# Shaping a minibinder against a helical patch of an isomerase

A proline set in a helix was the most distinctive residue of this binding site on 5-carboxymethyl-2-hydroxymuconate isomerase from Rhodobacterales. Its nonpolar ring lay on a mostly helical surface rich in alanine and threonine. Opposite it sat a 72-residue minibinder with two helices facing the target.

Target sequence: MPQADFSYSSQLTLDASAILATIETVVSAIDSGAGQCKGRAHPIKDTHHTHALLRLRMLNKPHRDDAFMQALLAELQTALTPLIPSPCILGIELGFLEPHYASTTLD

Starting binder sequence: NEFREFVLRLLKFLLKVMRVLARIIRALQNSPNRSEEDKFYEEELSEMYFRVVAMMRFLRKILDELDGKDND

Structure prediction before any mutation:
């Protein structure tokens, strides 16, 4: 399942839970093979410059080639920009989870 | 099945709607002569944006139930 870390300068007034929900929605809409996106938001007290960074890591699957990942990146960028106050530098990094990754549902 | 494919098509359509809304909202935010009217429409479109997100989340839950996937 995708893992999302959204780190941002804490002086930015934003709705972190809405941002995390939007990230999951975009991933789910584009990638039929993606389950729930595990999202975390990290307000950072001290940052050099005003910025935010999304790191989204997914299992490495054959359909997730460069073209697919570039399309997903563009969709995430479009969806997130109106949700983040300006001025701000928004970074989005897509990648793959390491091969030794496990997800366990605790009921 | 036909219902599952319909839900997927609807989800992809709503993504297109969300994309258009996001671009319009950002354009209003960046207006160099941002009027009170621009602020009003930004707020209205933002509400629509999050309603679309809520609908897409609901459709995703339907897909998960159809596929028997866990919510992890």
């Amino acid at each position: 399942m995708p893992q999302a870390d959204f780190s941002y300068s804490s002086q930015l007034t934003l709705d972190a839970s809405a941002i995390l929900a939007t990230i999951e929605t975009v991933v789910s809409a584009i990638d039929s093979g993606a389950g729930q996106c595990k999202g975390r938001a990290h307000p950072i007290k001290d940052t050099h410059h005003t910025h935010a960074l999304l790191r989204l890591r997914m299992l490495n699957k054959p359909h997730r080639d460069d073209a697919f990942m570039q399309a997903l990146l563009a969709e995430l960028q479009t969806a997130l920009t109106p949700l983040i106050p300006s001025p701000c530098i928004l970074g989005i990094e897509l990648g793959f989870l390491e091969p030794h990754y496990a997800s366990t549902t605790l009921d | 099945n036909e219902f599952r494919e319909f839900v997927l098509r609807l989800l992809k359509f709503l993504l297109k709607v969300m994309r258009v809304l996001a671009r319009i909202i950002r354009a209003l935010q960046n207006s160099p002569n941002r009027s009170e009217e621009d602020k009003f429409y930004e707020e209205e479109l933002s509400e629509m944006y999050f309603r679309v997100v809520a609908m897409m989340r609901f459709l995703r839950k339907i897909l998960d139930e159809l596929d028997g996937k866990d919510n992890d």

All structures and outcomes here came from a structure prediction model rather than from measurement, and real binding may differ.

At the start, binder helix 1 ran from target A29 and I30 past E75 to the proline, P82. Helix 2 lay along the target stretch from A18 to S28 and also reached A79 and L83. Each round compared a variant with the incumbent, the best design up to that point.

## Round 1: A22E

The modeled complex suggested that A22E greatly loosened binding relative to the starting design. Binder A22, in helix 1, had rested against target T78 and P82, and with glutamate there the binder could not be placed reliably. A larger, charged side chain probably had neither the room nor a partner to compensate for its burial. Alanine stayed.

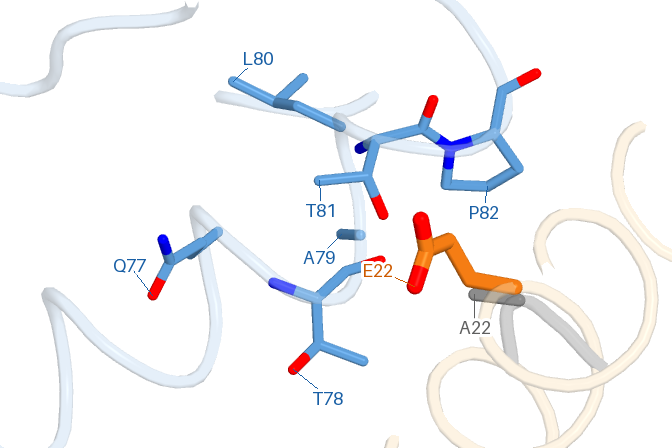
A22E is laid onto the earlier design's pose, with the old side chain in gray, the new one in orange and target residues, including T78 and P82, in blue. These views use one predicted model apiece and draw its polar contacts as dashes; only those that persist from model to model count as bonds in the text.

## Round 2: R60D

The R60D variant's predicted binding fell far short of the incumbent's. Binder R60, in helix 2, had leaned on target S28, whereas the variant gave no trustworthy binding arrangement. Aspartate shortened the side chain and reversed its charge, so lost reach and repulsion from nearby target E24 and D31 were both plausible causes. Arginine was retained.

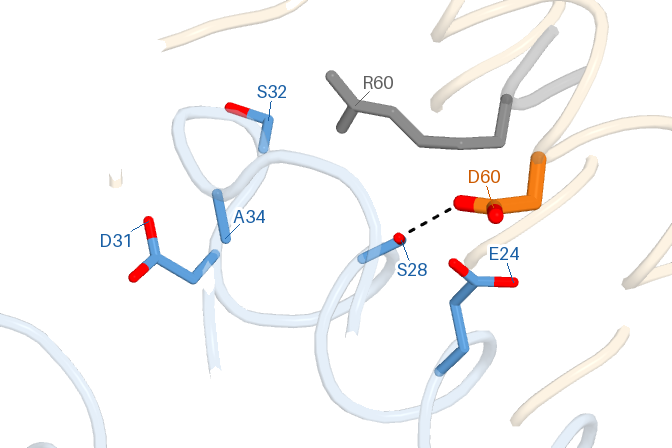
R60D is shown near target E24, S28 and D31.

## Round 3: L15F

When L15F went into the binder, predicted affinity rose sharply. Leucine at this helix 1 position had touched target A29 and I30. Phenylalanine kept those neighbors and extended to V26 and E75, suggesting that its broad ring better filled the space between the target helices. Elsewhere, binder R19 settled against target E75 and binder R57 gained a salt bridge to target E24, while binder D72 left target M1. The variant became the incumbent.

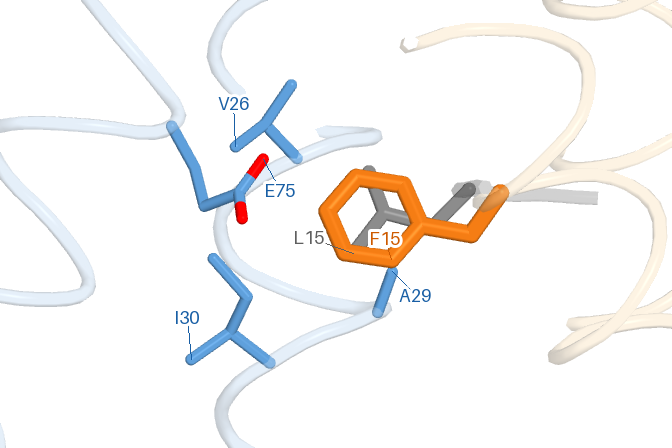
L15F is shown with target V26, A29, I30 and E75.

## Round 4: L11Y

The modeled complex indicated that L11Y tightened binding greatly over the incumbent. Binder L11, a helical turn before F15, had made no lasting contact with the target. Tyrosine lay against target A29 and hydrogen-bonded to its backbone. A ring tipped with a hydroxyl probably suited this spot because alanine's small side chain leaves the main chain accessible.

Binder D72 also returned to target M1, although binder F15 lost target V26 and binder A22 lost target P82. L11Y was carried forward with L15F.

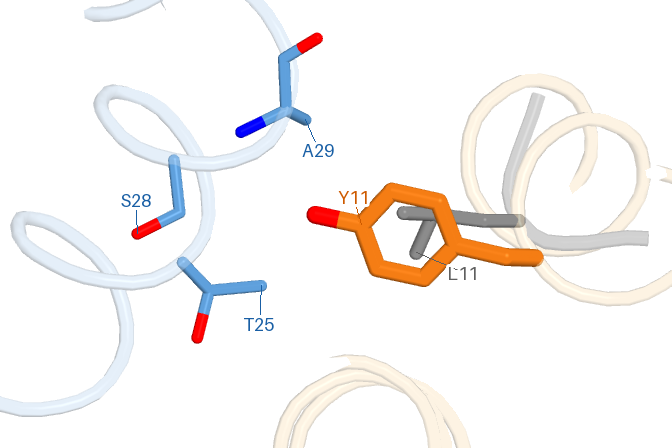
L11Y is shown beside target T25, S28 and A29.

## Round 5: Y11R+A22L

In predicted binding, Y11R+A22L underperformed the incumbent by a wide margin. Binder Y11 had engaged target A29 and binder A22 had touched target T78, but the variant's placement was too uncertain to assign new contacts. Losing the aromatic ring, crowding position 22, or both could have been responsible, and this round could not separate them. Neither substitution was kept.

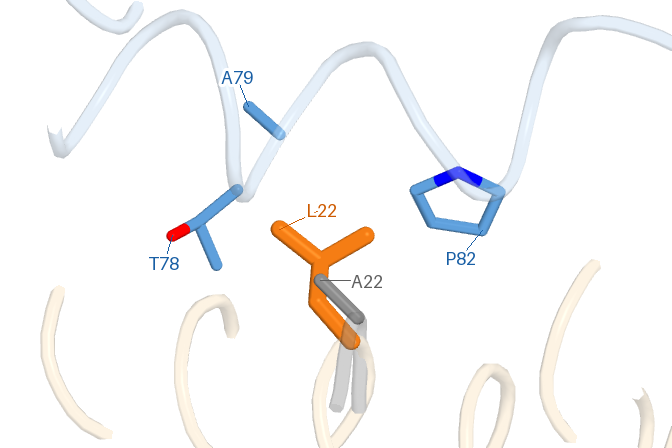
The A22L substitution is shown with target T78, A79 and P82.

## Round 6: V53F

With V53F in the binder, expected affinity fell steeply. Valine in helix 2 had sat against target T25, and phenylalanine reached T22 as well. Binder Y49 gained target P82, but binder Q29 and F50 lost their packing against target P82 and A18, respectively, and binder R57 lost its hydrogen bond to the target A21 backbone. The bulky ring may have won its local contact by unsettling the wider interface. Valine stayed.

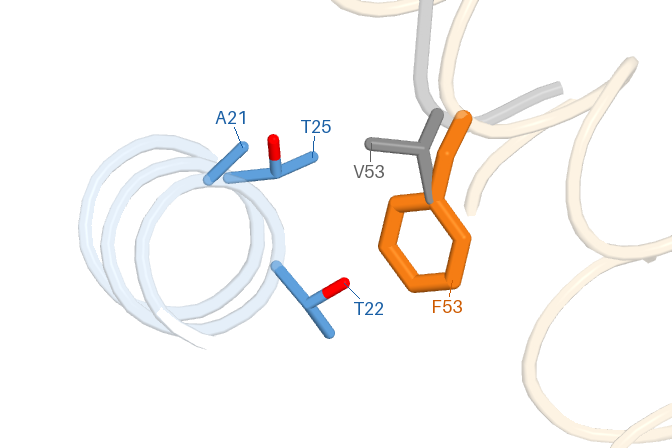
V53F is shown opposite target A21, T22 and T25.

## Round 7: R9S

The modeled complex suggested that R9S left binding essentially unchanged. Neither arginine nor serine at this helix 1 position engaged the target consistently, which probably explained why a marked change in size and charge was tolerated. Binder D72 slipped off target M1 at no evident cost. The incumbent stood.

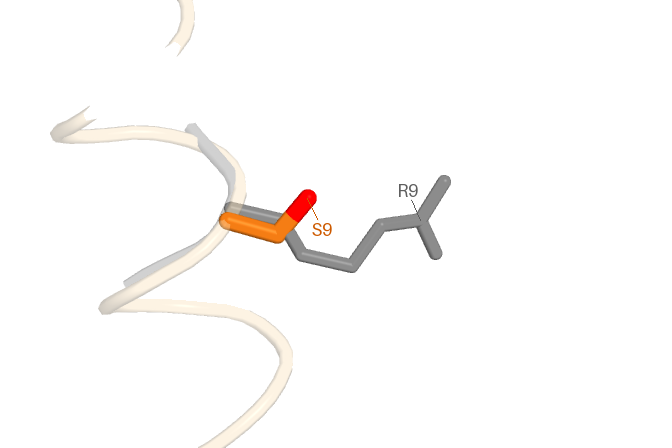
R9S is shown with no target residue close enough to be drawn.

## Round 8: Q29F

The Q29F variant's computed binding was far weaker than the incumbent's. Binder Q29, in helix 1, had both rested on target P82 and hydrogen-bonded to its backbone. Phenylalanine gave up these interactions and lay against target S86, while binder A22 regained P82. A phenyl ring cannot replace an amide as a hydrogen-bond donor, so the missing polar link was a likely cause. Glutamine was retained.

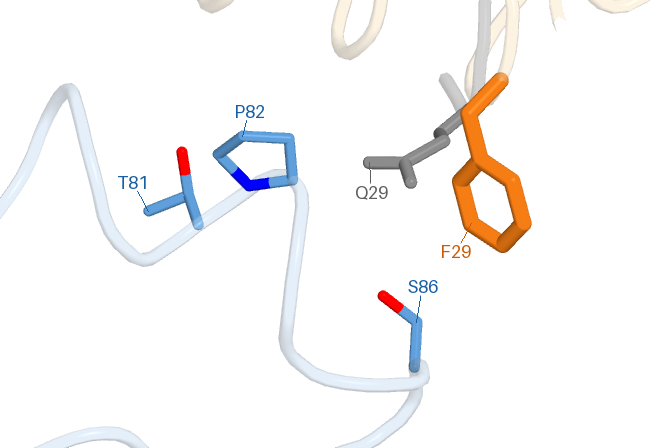
Q29F is shown with target T81, P82 and S86.

## Round 9: R26T+S46L

When R26T+S46L was introduced, predicted affinity rose. In helix 1, threonine preserved the contact that arginine had made with target T81. In helix 2, serine had lacked a regular partner, and leucine just grazed target P82 and L83. Binder D72 also gained a main-chain hydrogen bond with the backbone of target M1.

Threonine may have made its contact with less flexibility to lose, and leucine may have stabilized its helix while adding nonpolar surface. Neither was tested alone, so the credit belonged to the pair. Both joined the incumbent.

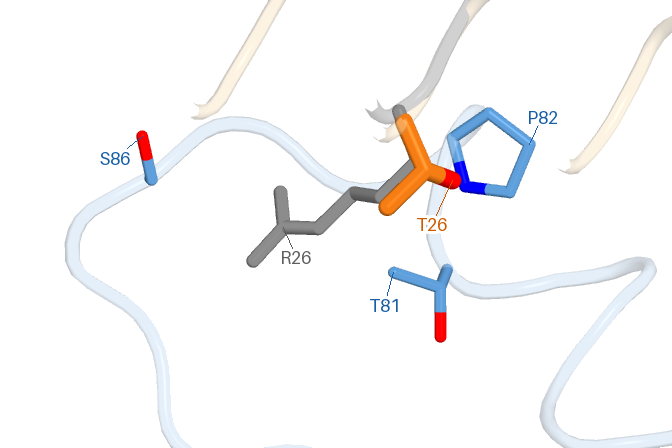
The R26T substitution is shown near target T81, P82 and S86.

## Round 10: Y49D

The modeled complex pointed to looser binding for Y49D than for the incumbent. Binder Y49, in helix 2, had spanned target T22 and L83 and hydrogen-bonded to the A79 backbone. Aspartate only brushed L83 and was presumably too short and too polar to bridge that surface.

The effects spread: binder T26 lost target T81, binder V53 shifted from target T25 to A21, and binder R57 lost its bond to the A21 backbone. A new hydrogen bond from binder Y11 to the target S28 backbone did not make up the difference, and tyrosine stayed.

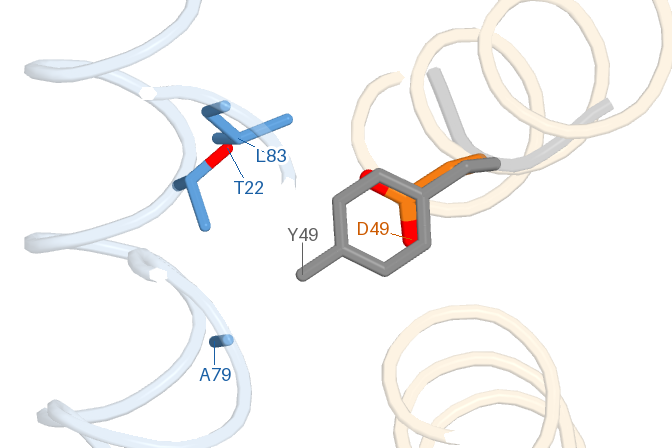
Y49D is shown among target T22, A79 and L83.

## Round 11: F50L

The F50L variant's predicted binding paralleled the incumbent's. Phenylalanine in helix 2 had touched target A18 and L83, whereas leucine kept only A18. Meanwhile, binder L46 settled against target P82, and binder Y49 against A79 and P82. These neighbors may have compensated for the smaller hydrophobic side chain. The substitution was not carried forward.

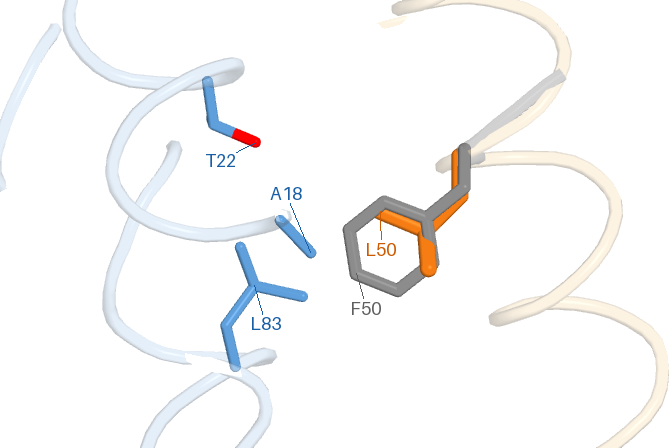
F50L is shown with target A18, T22 and L83.

## Round 12: A22L

When A22L alone went into the binder, computed affinity dropped sharply. Alanine had met target T78, while leucine met A79 instead. Along helix 1, binder F15, I25 and T26 lost their respective contacts with target E75, P82 and T81, although binder V53 in helix 2 gained target A21.

Leucine appeared to wedge helix 1 away from the target. Read alongside round 1, this suggested a size limit that applied to charged and nonpolar residues alike. A22L could also have accounted for round 5, leaving the effect of Y11R unknown. Alanine again stayed.

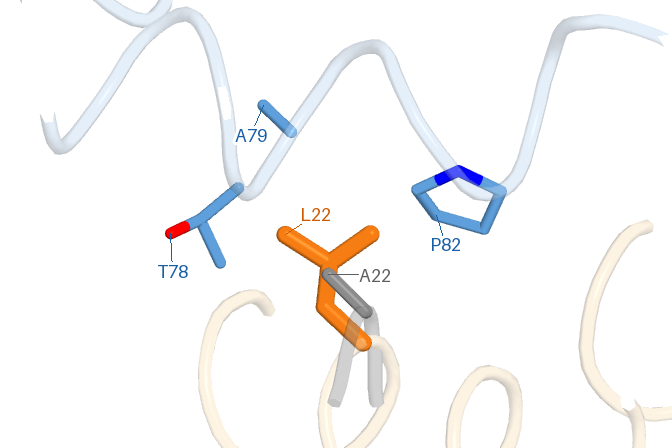
A22L is shown facing target T78, A79 and P82.

## Round 13: F50L+K69N

The modeled complex suggested no appreciable change in binding with F50L+K69N. Binder L50 again kept target A18 and lost L83, with the same added packing by binder L46 and Y49. In the binder's terminal loop, K69 had hydrogen-bonded to the target S32 backbone, but the shorter asparagine found no stable partner.

Binder N71 and D72 also left target G35 and A34, and binder F15 left target E75. That these losses were tolerated suggested the affected loop contacts contributed little. The incumbent remained.

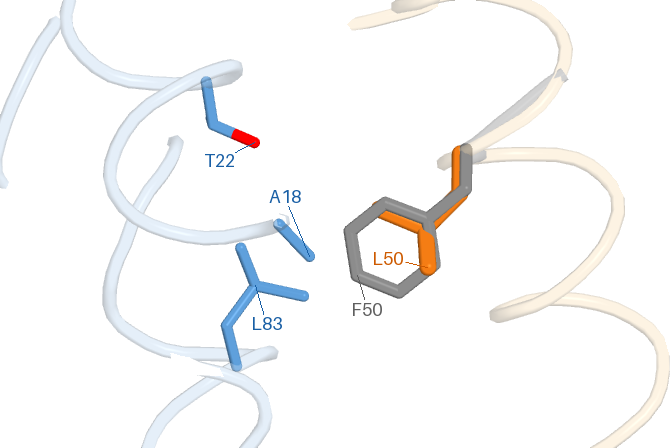
The F50L substitution is shown beside target A18, T22 and L83.

## Round 14: R60K+K69R

The expected binding of R60K+K69R roughly matched the incumbent's. Binder K60 lay against target S28 as arginine had, and binder R69 preserved the hydrogen bond to the target S32 backbone. Binder Y11 added a bond to the S28 backbone. Both substitutions conserved a long, positive side chain, and the contrast with R60D suggested that position 60 depended on length, charge or both. Neither was adopted.

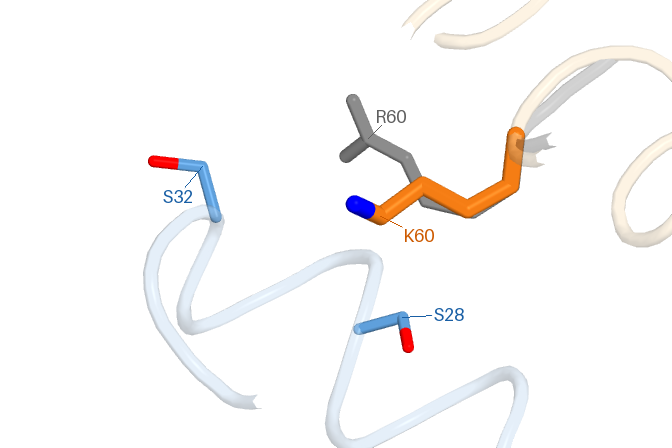
The R60K substitution is shown with target S28 and S32.

## Round 15: Q29R

With Q29R in the binder, predicted affinity held. Arginine kept glutamine's hydrogen bond to the target P82 backbone and added bonds to the T81 and I84 backbones and to S86, but no longer rested on the proline. Binder A22 regained P82, and binder D72 lost its main-chain bond with target M1.

Unlike phenylalanine, arginine could still donate hydrogen bonds, which probably explained its acceptance. The extra bonds brought no clear gain, perhaps because they required ordering a flexible side chain and displacing water. Glutamine stayed.

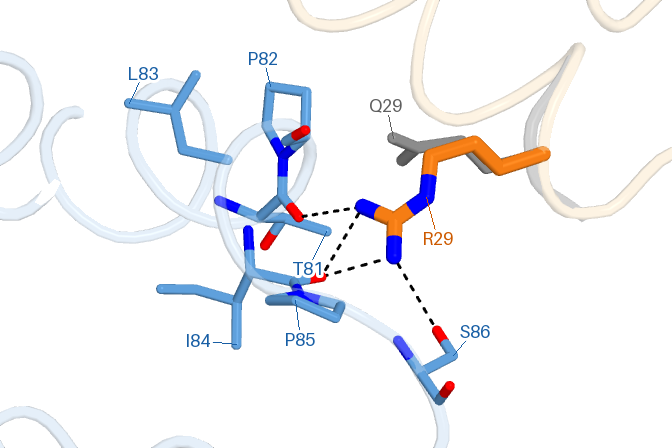
Q29R is shown near target T81, P82, I84 and S86.

## Round 16: I25L

The modeled complex indicated that I25L left binding about where it was. Both isomers at this helix 1 position lay against target P82, suggesting that either branching pattern could cover the proline ring. Binder T26 lost target T81 without an apparent penalty. The incumbent was kept.

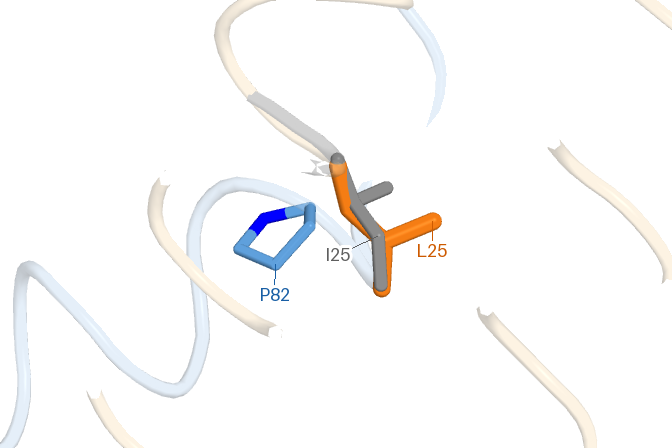
I25L is shown against target P82.

## The best design and what the target favored

The best design overall was the incumbent from round 9, carrying L11Y+L15F+R26T+S46L. It was predicted to bind far better than the starting design, and its interface was modeled with confidence.

Final binder sequence: NEFREFVLRLYKFLFKVMRVLARIITALQNSPNRSEEDKFYEEELLEMYFRVVAMMRFLRKILDELDGKDND

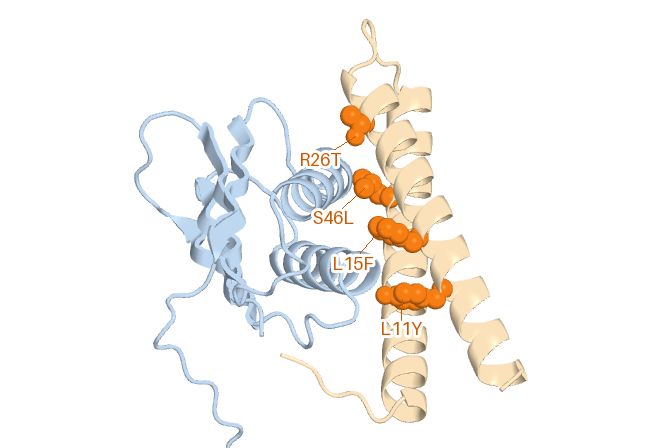
The whole final complex is shown with the target in pale blue, the binder in pale orange and the side chains that differ from the start as orange spheres.

The predictions favored aromatic residues at particular binder positions: tyrosine at 11 against target A29, phenylalanine at 15 across A29, I30 and E75, and tyrosine at 49 between T22 and L83. Both tyrosines combined packing with a hydrogen bond to the target backbone.

Around target P82, they favored a small residue at binder position 22, an aliphatic one at 25, and a hydrogen-bond donor such as glutamine or arginine at 29. Binder T26 and L46 were favored as a pair. Along helix 2, valine suited position 53, phenylalanine or leucine suited 50, and a long, positive side chain suited 60. Binder R19 and R57 formed modeled salt bridges with target E75 and E24, although neither was tested by substitution. Binder positions 9 and 69 appeared permissive.

The predictions argued against added bulk at binder positions 22 and 53, acidic residues at 22, 49 and 60, and a nonpolar ring at 29. Overall, they favored large side chains where there was target surface left to reach, and small ones where the helices already seemed to fit closely.